Q: The target is endonuclease YncB (thermonuclease family) from Hyphomicrobiales: MRAVNHSFSNLTFVGTALAIITLTTPAITMPICTGGDRAARQVTCIVDGDTGWERGRKWRAKGVDTPEISHADCAAEKHAGIAARDRLRELMAGGYEIEWSGARGSFGRDLVTVRLADGRDAGQVLITQGLSQPWPNDGNPWC

The starting nanobody, numbered sequentially, is: EVQLVESGGGLVQAGGSLRLSCVASGIILSDGLLAWYRQPPGNERDWVATIVLSWIHYADSVKGRFTVSRDNAKNTLYLQMNSLEPEDTATYYCWDAVRKIWGQGTLVTVSS

Structure prediction before any mutation:
């Protein structure tokens, strides 16, 4: 697999024609959703730890409930929600597929599994890290 | 038996520093969400800071003064508290969100 890099700091010439490339790689994460008209713009982005858009189609992770960011009951929930969103963005940047269940939730969102390249369910990874909980649930463990 | 044990609390003058430790026994501290909370005398438990992997978030009241860190070799979570104020007086607890366990707490008293 060929790596493509964004920066090139030094080239050291040693012997015959062998180039050594010094690489600076930034962290790669999925973008956070901004702006409206997401369907029309066909965006792929993350809203929070259980909600995103895939090429203009909004999805909801099945069977999980992440802490709220905008309507959090407490500051700890808000910051857990930010951490959950950013962790999901990092997990998905490693490769993923959206598995569309064909079912919709009570709010009309497409229920999906976010399948990681290594076969894990991203929603379940977040639960194991204390960044999400099963749906349905018994309350708000972050508060 | 799985336990979290806080230590490092005590009496300190305003402007001083303390470092709290939370040592896990019977488990290895998880890669999952860990947090520091504090309970001022006669008040409810307040969130202080959260750490998961490399992400750390602080309550506004402590940002810039407190630092969370982790030492995996010692199975320990730390809270470095600088520029302490009397309002920081509280019992400090660590929290493991994965296992839903609290430590027993360590008292910090900041005198003016």
């Amino acid at each position: 697999m060929r790596a493509v890099n964004h920066s090139f700091s030094n080239l050291t010439f040693v012997g015959t024609a062998l180039a050594i490339i010094t690489l600076t790689t930034p962290a790669i994460t999925m973008p956070i959703c901004t702006g409206g008209d997401r369907a029309a713009r066909q965006v792929t982005c993350i809203v929070d730890g259980d909600t995103g858009w895939e090429r203009g189609r909004k999805w909801r992770a099945k069977g999980v409930d992440t802490p709220e960011i905008s309507h959090a009951d407490c500051a700890a929930e808000k910051h857990a929600g930010i951490a959950a969103r950013d962790r999901l963005r990092e997990l998905m940047a490693g490769g993923y597929e959206i598995e569309w269940s064909g079912a919709r939730g009570s709010f009309g969102r497409d229920l999906v599994t976010v399948r990681l390249a290594d076969g894990r369910d991203a929603g379940q990874v977040l639960i194991t890290q204390g960044l999400s909980q099963p749906w349905p649930n018994d309350g708000n463990p972050w508060c | 038996e799985v336990q979290l044990v806080e230590s490092g609390g005590g009496l300190v003058q305003a402007g001083g520093s303390l470092r709290l430790s939370c040592v896990a026994s019977g488990i290895i501290l998880s890669d999952g969400l860990l947090a520091w909370y504090r309970q001022p005398p006669g008040n409810e438990r307040d969130w202080v800071a959260t750490i998961v992997l490399s992400w750390i978030h602080y309550a506004d009241s402590v940002k810039g003064r407190f630092t969370v860190s982790r030492d995996n070799a010692k199975n320990t979570l730390y809270l470095q508290m600088n520029s302490l104020e009397p309002e920081d007086t509280a019992t400090y607890y660590c929290w493991d969100a994965v296992r839903k366990i609290w430590g027993q707490g360590t008292l910090v008293t900041v005198s003016s």

A: All structures and effects on binding here are computational predictions, not measurements.

Q: What does the nanobody substitution pair Ala97→Gly/Lys100→Arg in CDR3 do? Ala97 grazes target Gly130, and Lys100 has no steady contact.

A: Predicted affinity increases, making this the running best. Gly97 still grazes Gly130, Arg100 rests on target Pro141, and binder Leu33 gains contact with target Leu131. Arginine's flat guanidinium may suit the proline ring, though either substitution could be responsible.

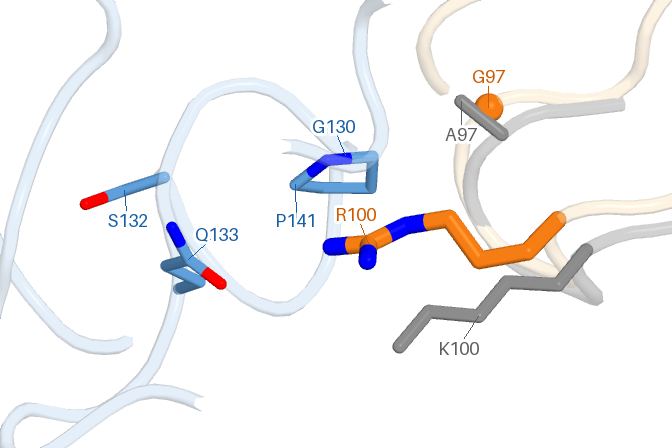
Ala97→Gly/Lys100→Arg near target Gly130 and Pro141, with old side chains gray, new ones orange and target residues blue. Dashes in these pictures mark polar contacts in a single prediction; a bond that most other predictions lack is treated as absent in the text.

Q: And Leu33→Phe/Leu53→Gly/Gly97→Ser? In CDR1, Leu33 touches target Ala80 and Leu131 and shares a backbone hydrogen bond with Gln129. Leu53, in CDR2, brushes target Arg87 and Gln129, while Gly97 skims Gly130.

A: The predicted loss is large, with no reliable binding pose. Crowding at 33 or 97 is possible, but the cause is unresolved.

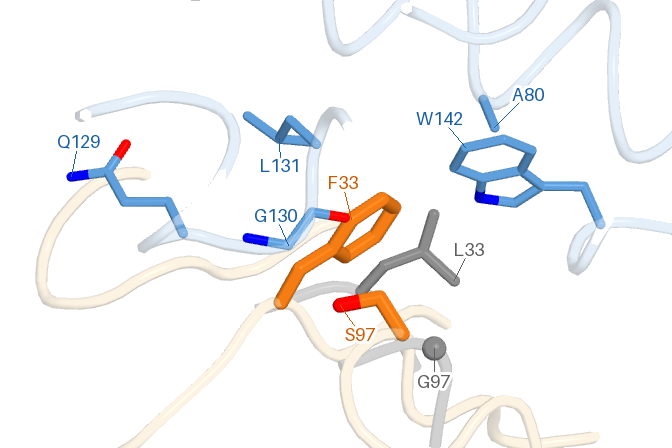
Leu33→Phe/Gly97→Ser near target Ala80, Gln129 and Leu131.

Q: What about Gly32→Phe, where glycine lightly touches target Gln129?

A: It is predicted to bind far more weakly, and its placement becomes uncertain. CDR1 may lack room for a ring, or need glycine's backbone flexibility.

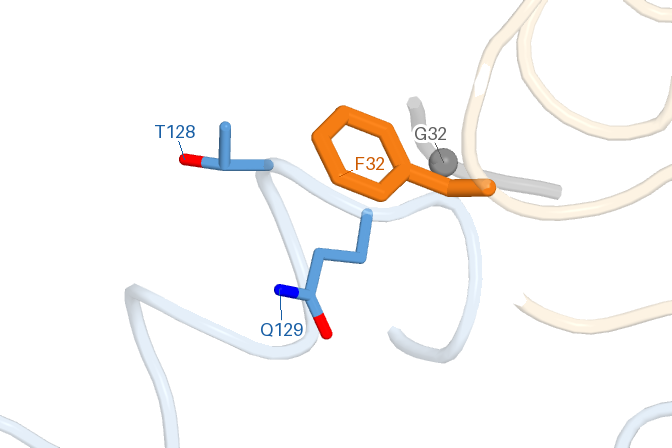
Gly32→Phe beside target Thr128 and Gln129.

Q: Trp95 lies against target Trp142, and Arg100 against Pro141. How does Trp95→Asp/Arg100→Ser fare?

A: Predicted affinity falls sharply, leaving no dependable pose. Short polar side chains probably cannot cover these target rings.

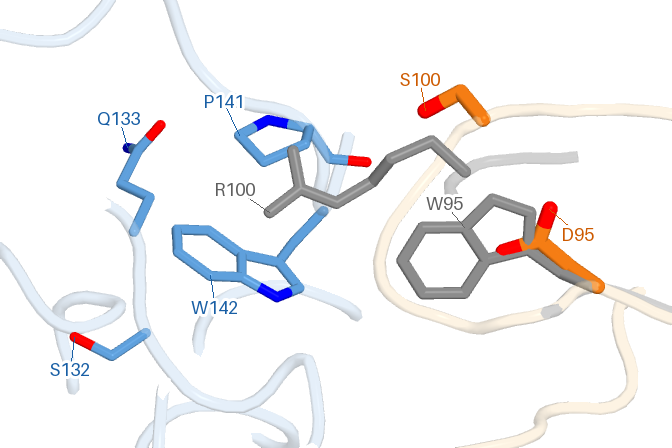
Trp95→Asp/Arg100→Ser overlaid on the earlier pose, near target Pro141 and Trp142.

Q: What of Val52→Tyr/Leu53→Glu? Val52 meets target Leu131, and Leu53 skims Arg87 and Gln129.

A: A large predicted loss follows, without a trustworthy pose. Tyrosine may be too bulky, or glutamate may be repelled by target Glu90.

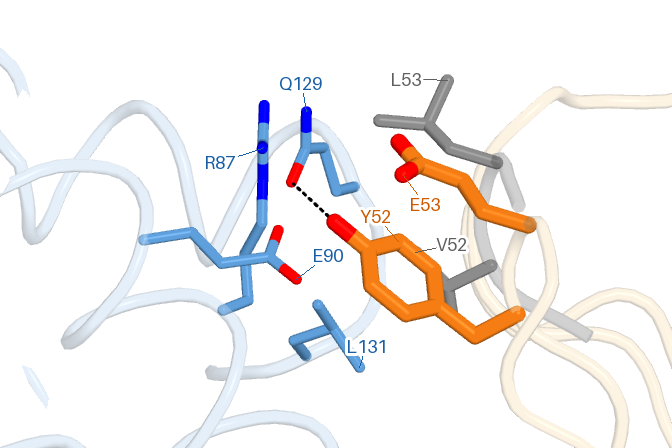
Val52→Tyr/Leu53→Glu near target Arg87, Glu90 and Leu131.

Q: How about Ser54→Arg/Trp55→Tyr in CDR2? Ser54 has no lasting contact, and Trp55 leans on target Asp86.

A: This is predicted to bind more tightly and becomes the running best. Arg54 forms a salt bridge with target Glu90. Tyr55 hydrogen-bonds to that glutamate and lies against Ala83, Asp86 and Arg87, so both plausibly complement this charged helix.

Elsewhere, binder Tyr37 gains a hydrogen bond to target Trp142's backbone. Binder Trp47 and Leu53 settle against target Ala75 and Arg87 respectively, while Leu33 leaves Leu131.

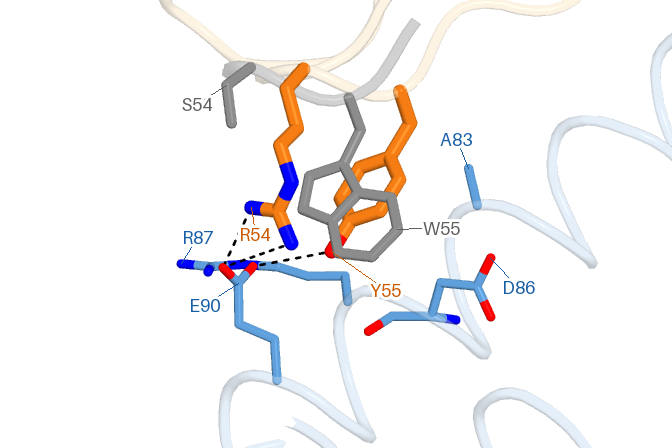
Ser54→Arg/Trp55→Tyr beside target Ala83, Asp86, Arg87 and Glu90.

Q: His57 sits against target His79. What happens with His57→Leu?

A: Predicted affinity decreases greatly. Leucine still reaches His79, but binder Tyr55, Trp95 and Val98 lose contact with target Ala83, Pro141 and Thr128 respectively. A flat ring here may help seat the whole nanobody.

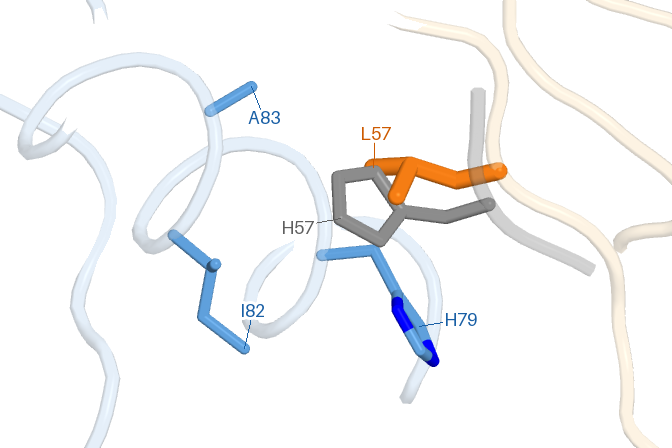
His57→Leu near target His79, Ile82 and Ala83.

Q: And Leu53→Phe, where leucine now rests on target Arg87?

A: That brings a predicted loss. Phenylalanine only brushes Arg87 and Glu90, and the same Tyr55 and Val98 contacts disappear. The larger, rigid ring probably fits less well along this helix.

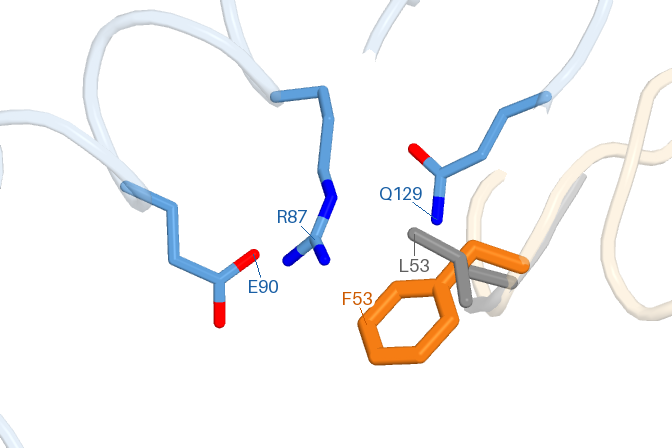
Leu53→Phe near target Arg87, Glu90 and Gln129.

Q: What does Gly32→Thr/Leu33→Asn do? Gly32 grazes target Gln129, while Leu33 bonds to its backbone and touches Gly130.

A: Binding is predicted to be much weaker, with no settled pose. Threonine may restrict the loop, or asparagine may be too polar for leucine's place.

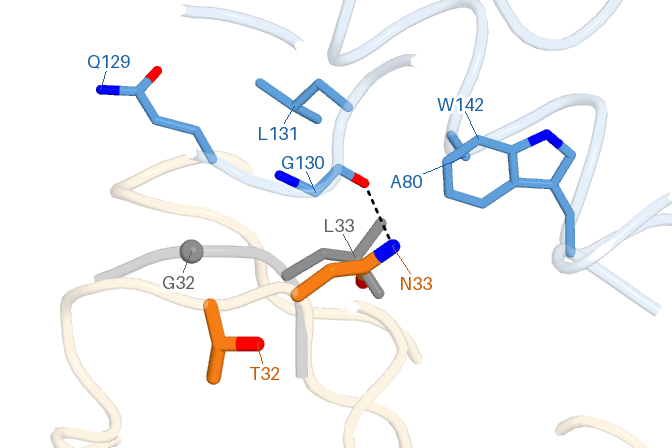
Gly32→Thr/Leu33→Asn near target Gln129, Gly130 and Leu131.

Q: Leu53 contacts target Arg87, and Arg54 pairs with Glu90. What about Leu53→Thr/Arg54→Thr?

A: Predicted affinity is essentially unchanged, so the running best stays. Both threonines touch the target only lightly. The salt bridge goes, as do Tyr37's hydrogen bond and Trp47's contacts with target Ala75 and Ala76. Binder Leu33 and Val52 pick up target Leu131 and Arg87 respectively, perhaps compensating. The salt bridge appears dispensable in this combination.

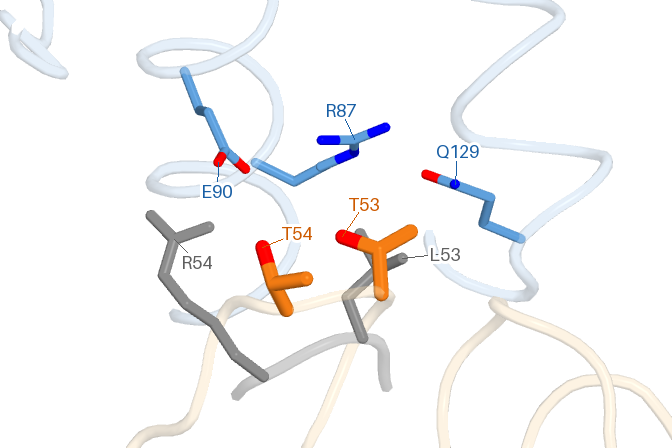
Leu53→Thr/Arg54→Thr near target Arg87, Glu90 and Gln129.

Q: How does Arg54→Leu/Gly97→Asn/Val98→Met fare? Arg54 pairs with target Glu90, Gly97 skims Gly130, and Val98 presses on Thr128 and Gln129.

A: Predicted affinity drops steeply, and no credible pose emerges. Since the previous round tolerates losing the salt bridge, added bulk in CDR3 is the likelier suspect.

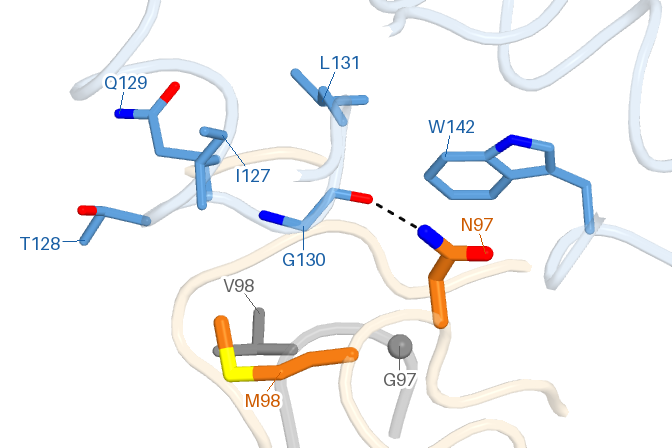
Gly97→Asn/Val98→Met near target Thr128, Gln129 and Gly130.

Q: And Leu33→Pro/Arg54→Ser/Tyr55→Arg? Leu33 holds target Gln129's backbone, Arg54 and Tyr55 both engage Glu90, and Tyr55 also covers Ala83, Asp86 and Arg87.

A: The result is a large predicted loss and an uncertain pose. Proline could disrupt the backbone pairing, and Arg55 could repel target Arg87.

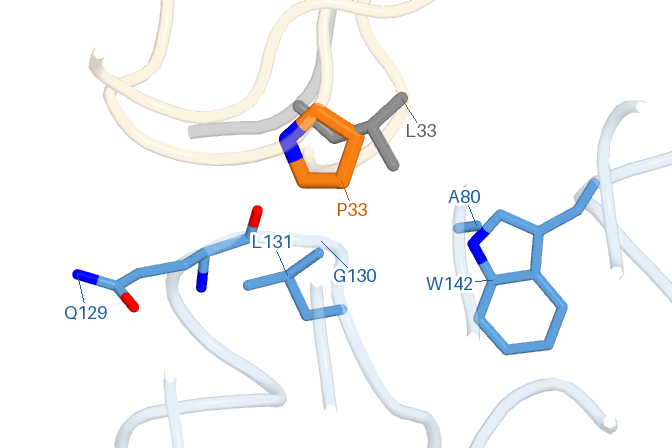
Leu33→Pro overlaid on the earlier pose, near target Gln129 and Gly130.

Q: What about Val52→Thr/Leu53→Ile/Val98→Ile? Val52 touches target Leu131, Leu53 meets Arg87, and Val98 meets Thr128 and Gln129.

A: Though conservative, this set is predicted to bind far more weakly, with no reliable placement. The contacts do not reveal which substitution is responsible.

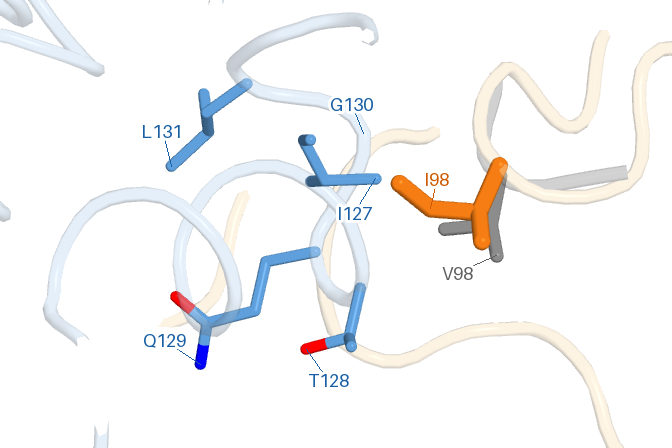
Val98→Ile overlaid on the earlier pose, near target Thr128 and Gln129.

Q: What follows from Leu33→Tyr/Val98→Leu/Arg100→Asn? Leu33 and Val98 contact the target's Thr128–Gly130 stretch, while Arg100 lies on Pro141 and hydrogen-bonds to Gln133.

A: Predicted affinity decreases heavily, and the pose is again doubtful. Larger residues may crowd that stretch, and asparagine lacks arginine's reach.

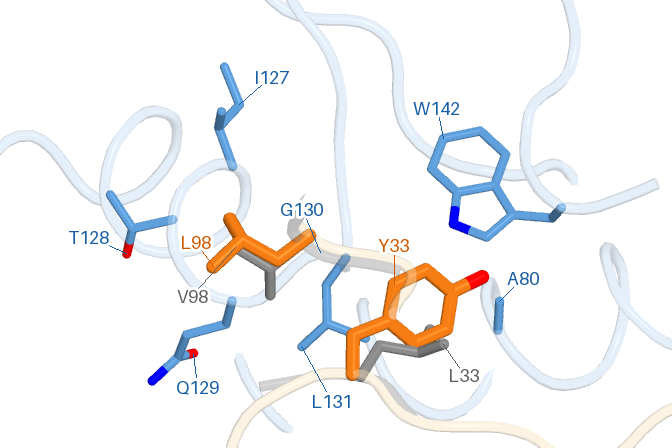
Leu33→Tyr/Val98→Leu overlaid on the earlier pose, near target Thr128, Gln129 and Gly130.

Q: And Val98→Ala alone, with valine sitting against target Thr128 and Gln129?

A: It gives a predicted gain and becomes the running best. Alanine merely grazes Thr128, Gln129 and Gly130. A smaller side chain probably eases a tight spot, consistent with the predicted losses in variants carrying methionine, isoleucine or leucine here.

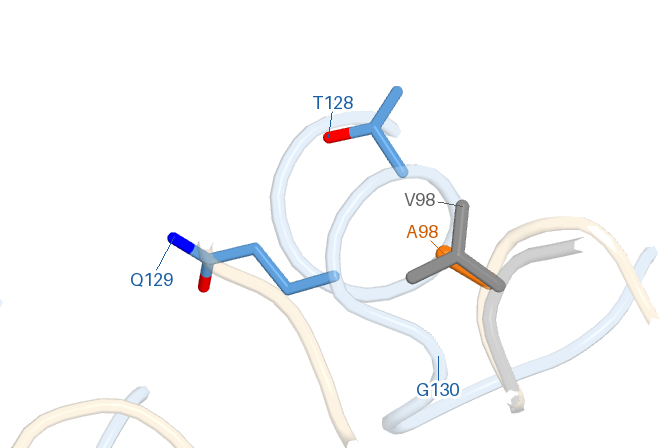
Val98→Ala beside target Thr128, Gln129 and Gly130.

Q: How does Leu29→Ser/His57→Phe/Arg99→Thr do? His57 touches target His79, while Leu29 and Arg99 have no steady contacts.

A: Predicted affinity increases, and all three substitutions enter the running best. Phe57 lies against His79, Ser29 and Thr99 make no lasting contact, and binder Tyr55 loses its packing on target Arg87. Phenylalanine keeps the flat ring that leucine lacks, which may suit His79, but its contribution is not isolated.

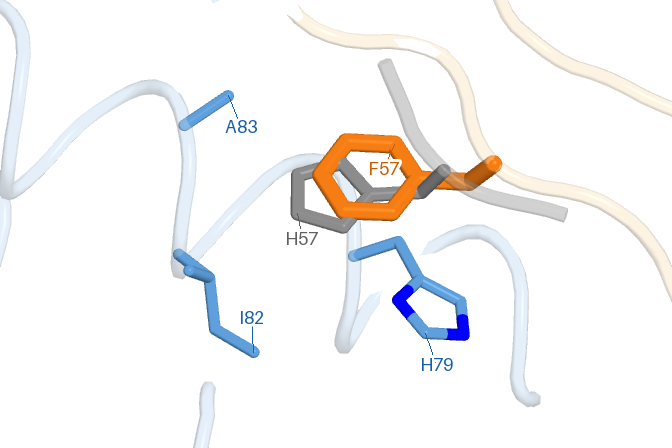
His57→Phe near target His79, Ile82 and Ala83.

Q: Which design is best overall?

A: That one, which has a confidently modelled interface and is predicted to bind far more tightly than the start: EVQLVESGGGLVQAGGSLRLSCVASGIISSDGLLAWYRQPPGNERDWVATIVLRYIFYADSVKGRFTVSRDNAKNTLYLQMNSLEPEDTATYYCWDGATRIWGQGTLVTVSS

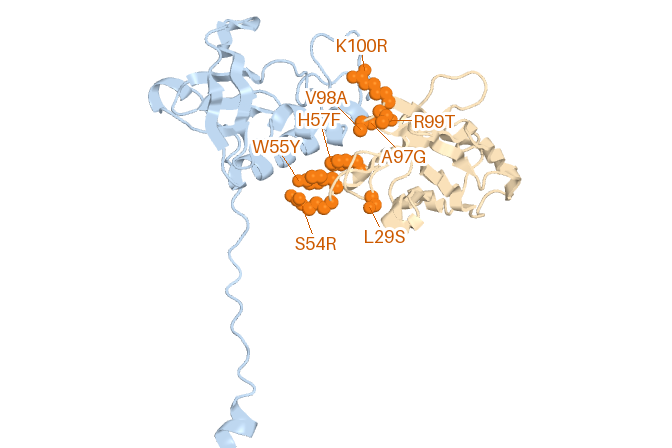
The final complex, with the target pale blue, the nanobody pale orange and side chains that differ from the start as orange spheres.

Q: What does this target want from a binder?

A: Along the target helix from Ala75 to Glu90, the predictions favor aromatic binder residues: framework Trp47 against Ala75, Ala76 and His79, Phe57 against His79, and Tyr55 against Ala83. Leu53 suits target Arg87, and Arg54 pairs with Glu90, though that bridge seems optional.

Around target Thr128–Leu131, they favor Leu33 with its backbone hydrogen bond, compact Val52, and very small residues at 32, 97 and 98. At target Pro141 and Trp142, they favor keeping Trp95's broad ring, Tyr37's hydrogen bond and the long Arg100, which also reaches Gln133.

The clearest things to avoid are phenylalanine at 32 or 53 and leucine at 57. Extra bulk at 33, 52, 97 or 98 and short polar residues at 95 or 100 also look unfavorable, although that evidence comes from combined substitutions.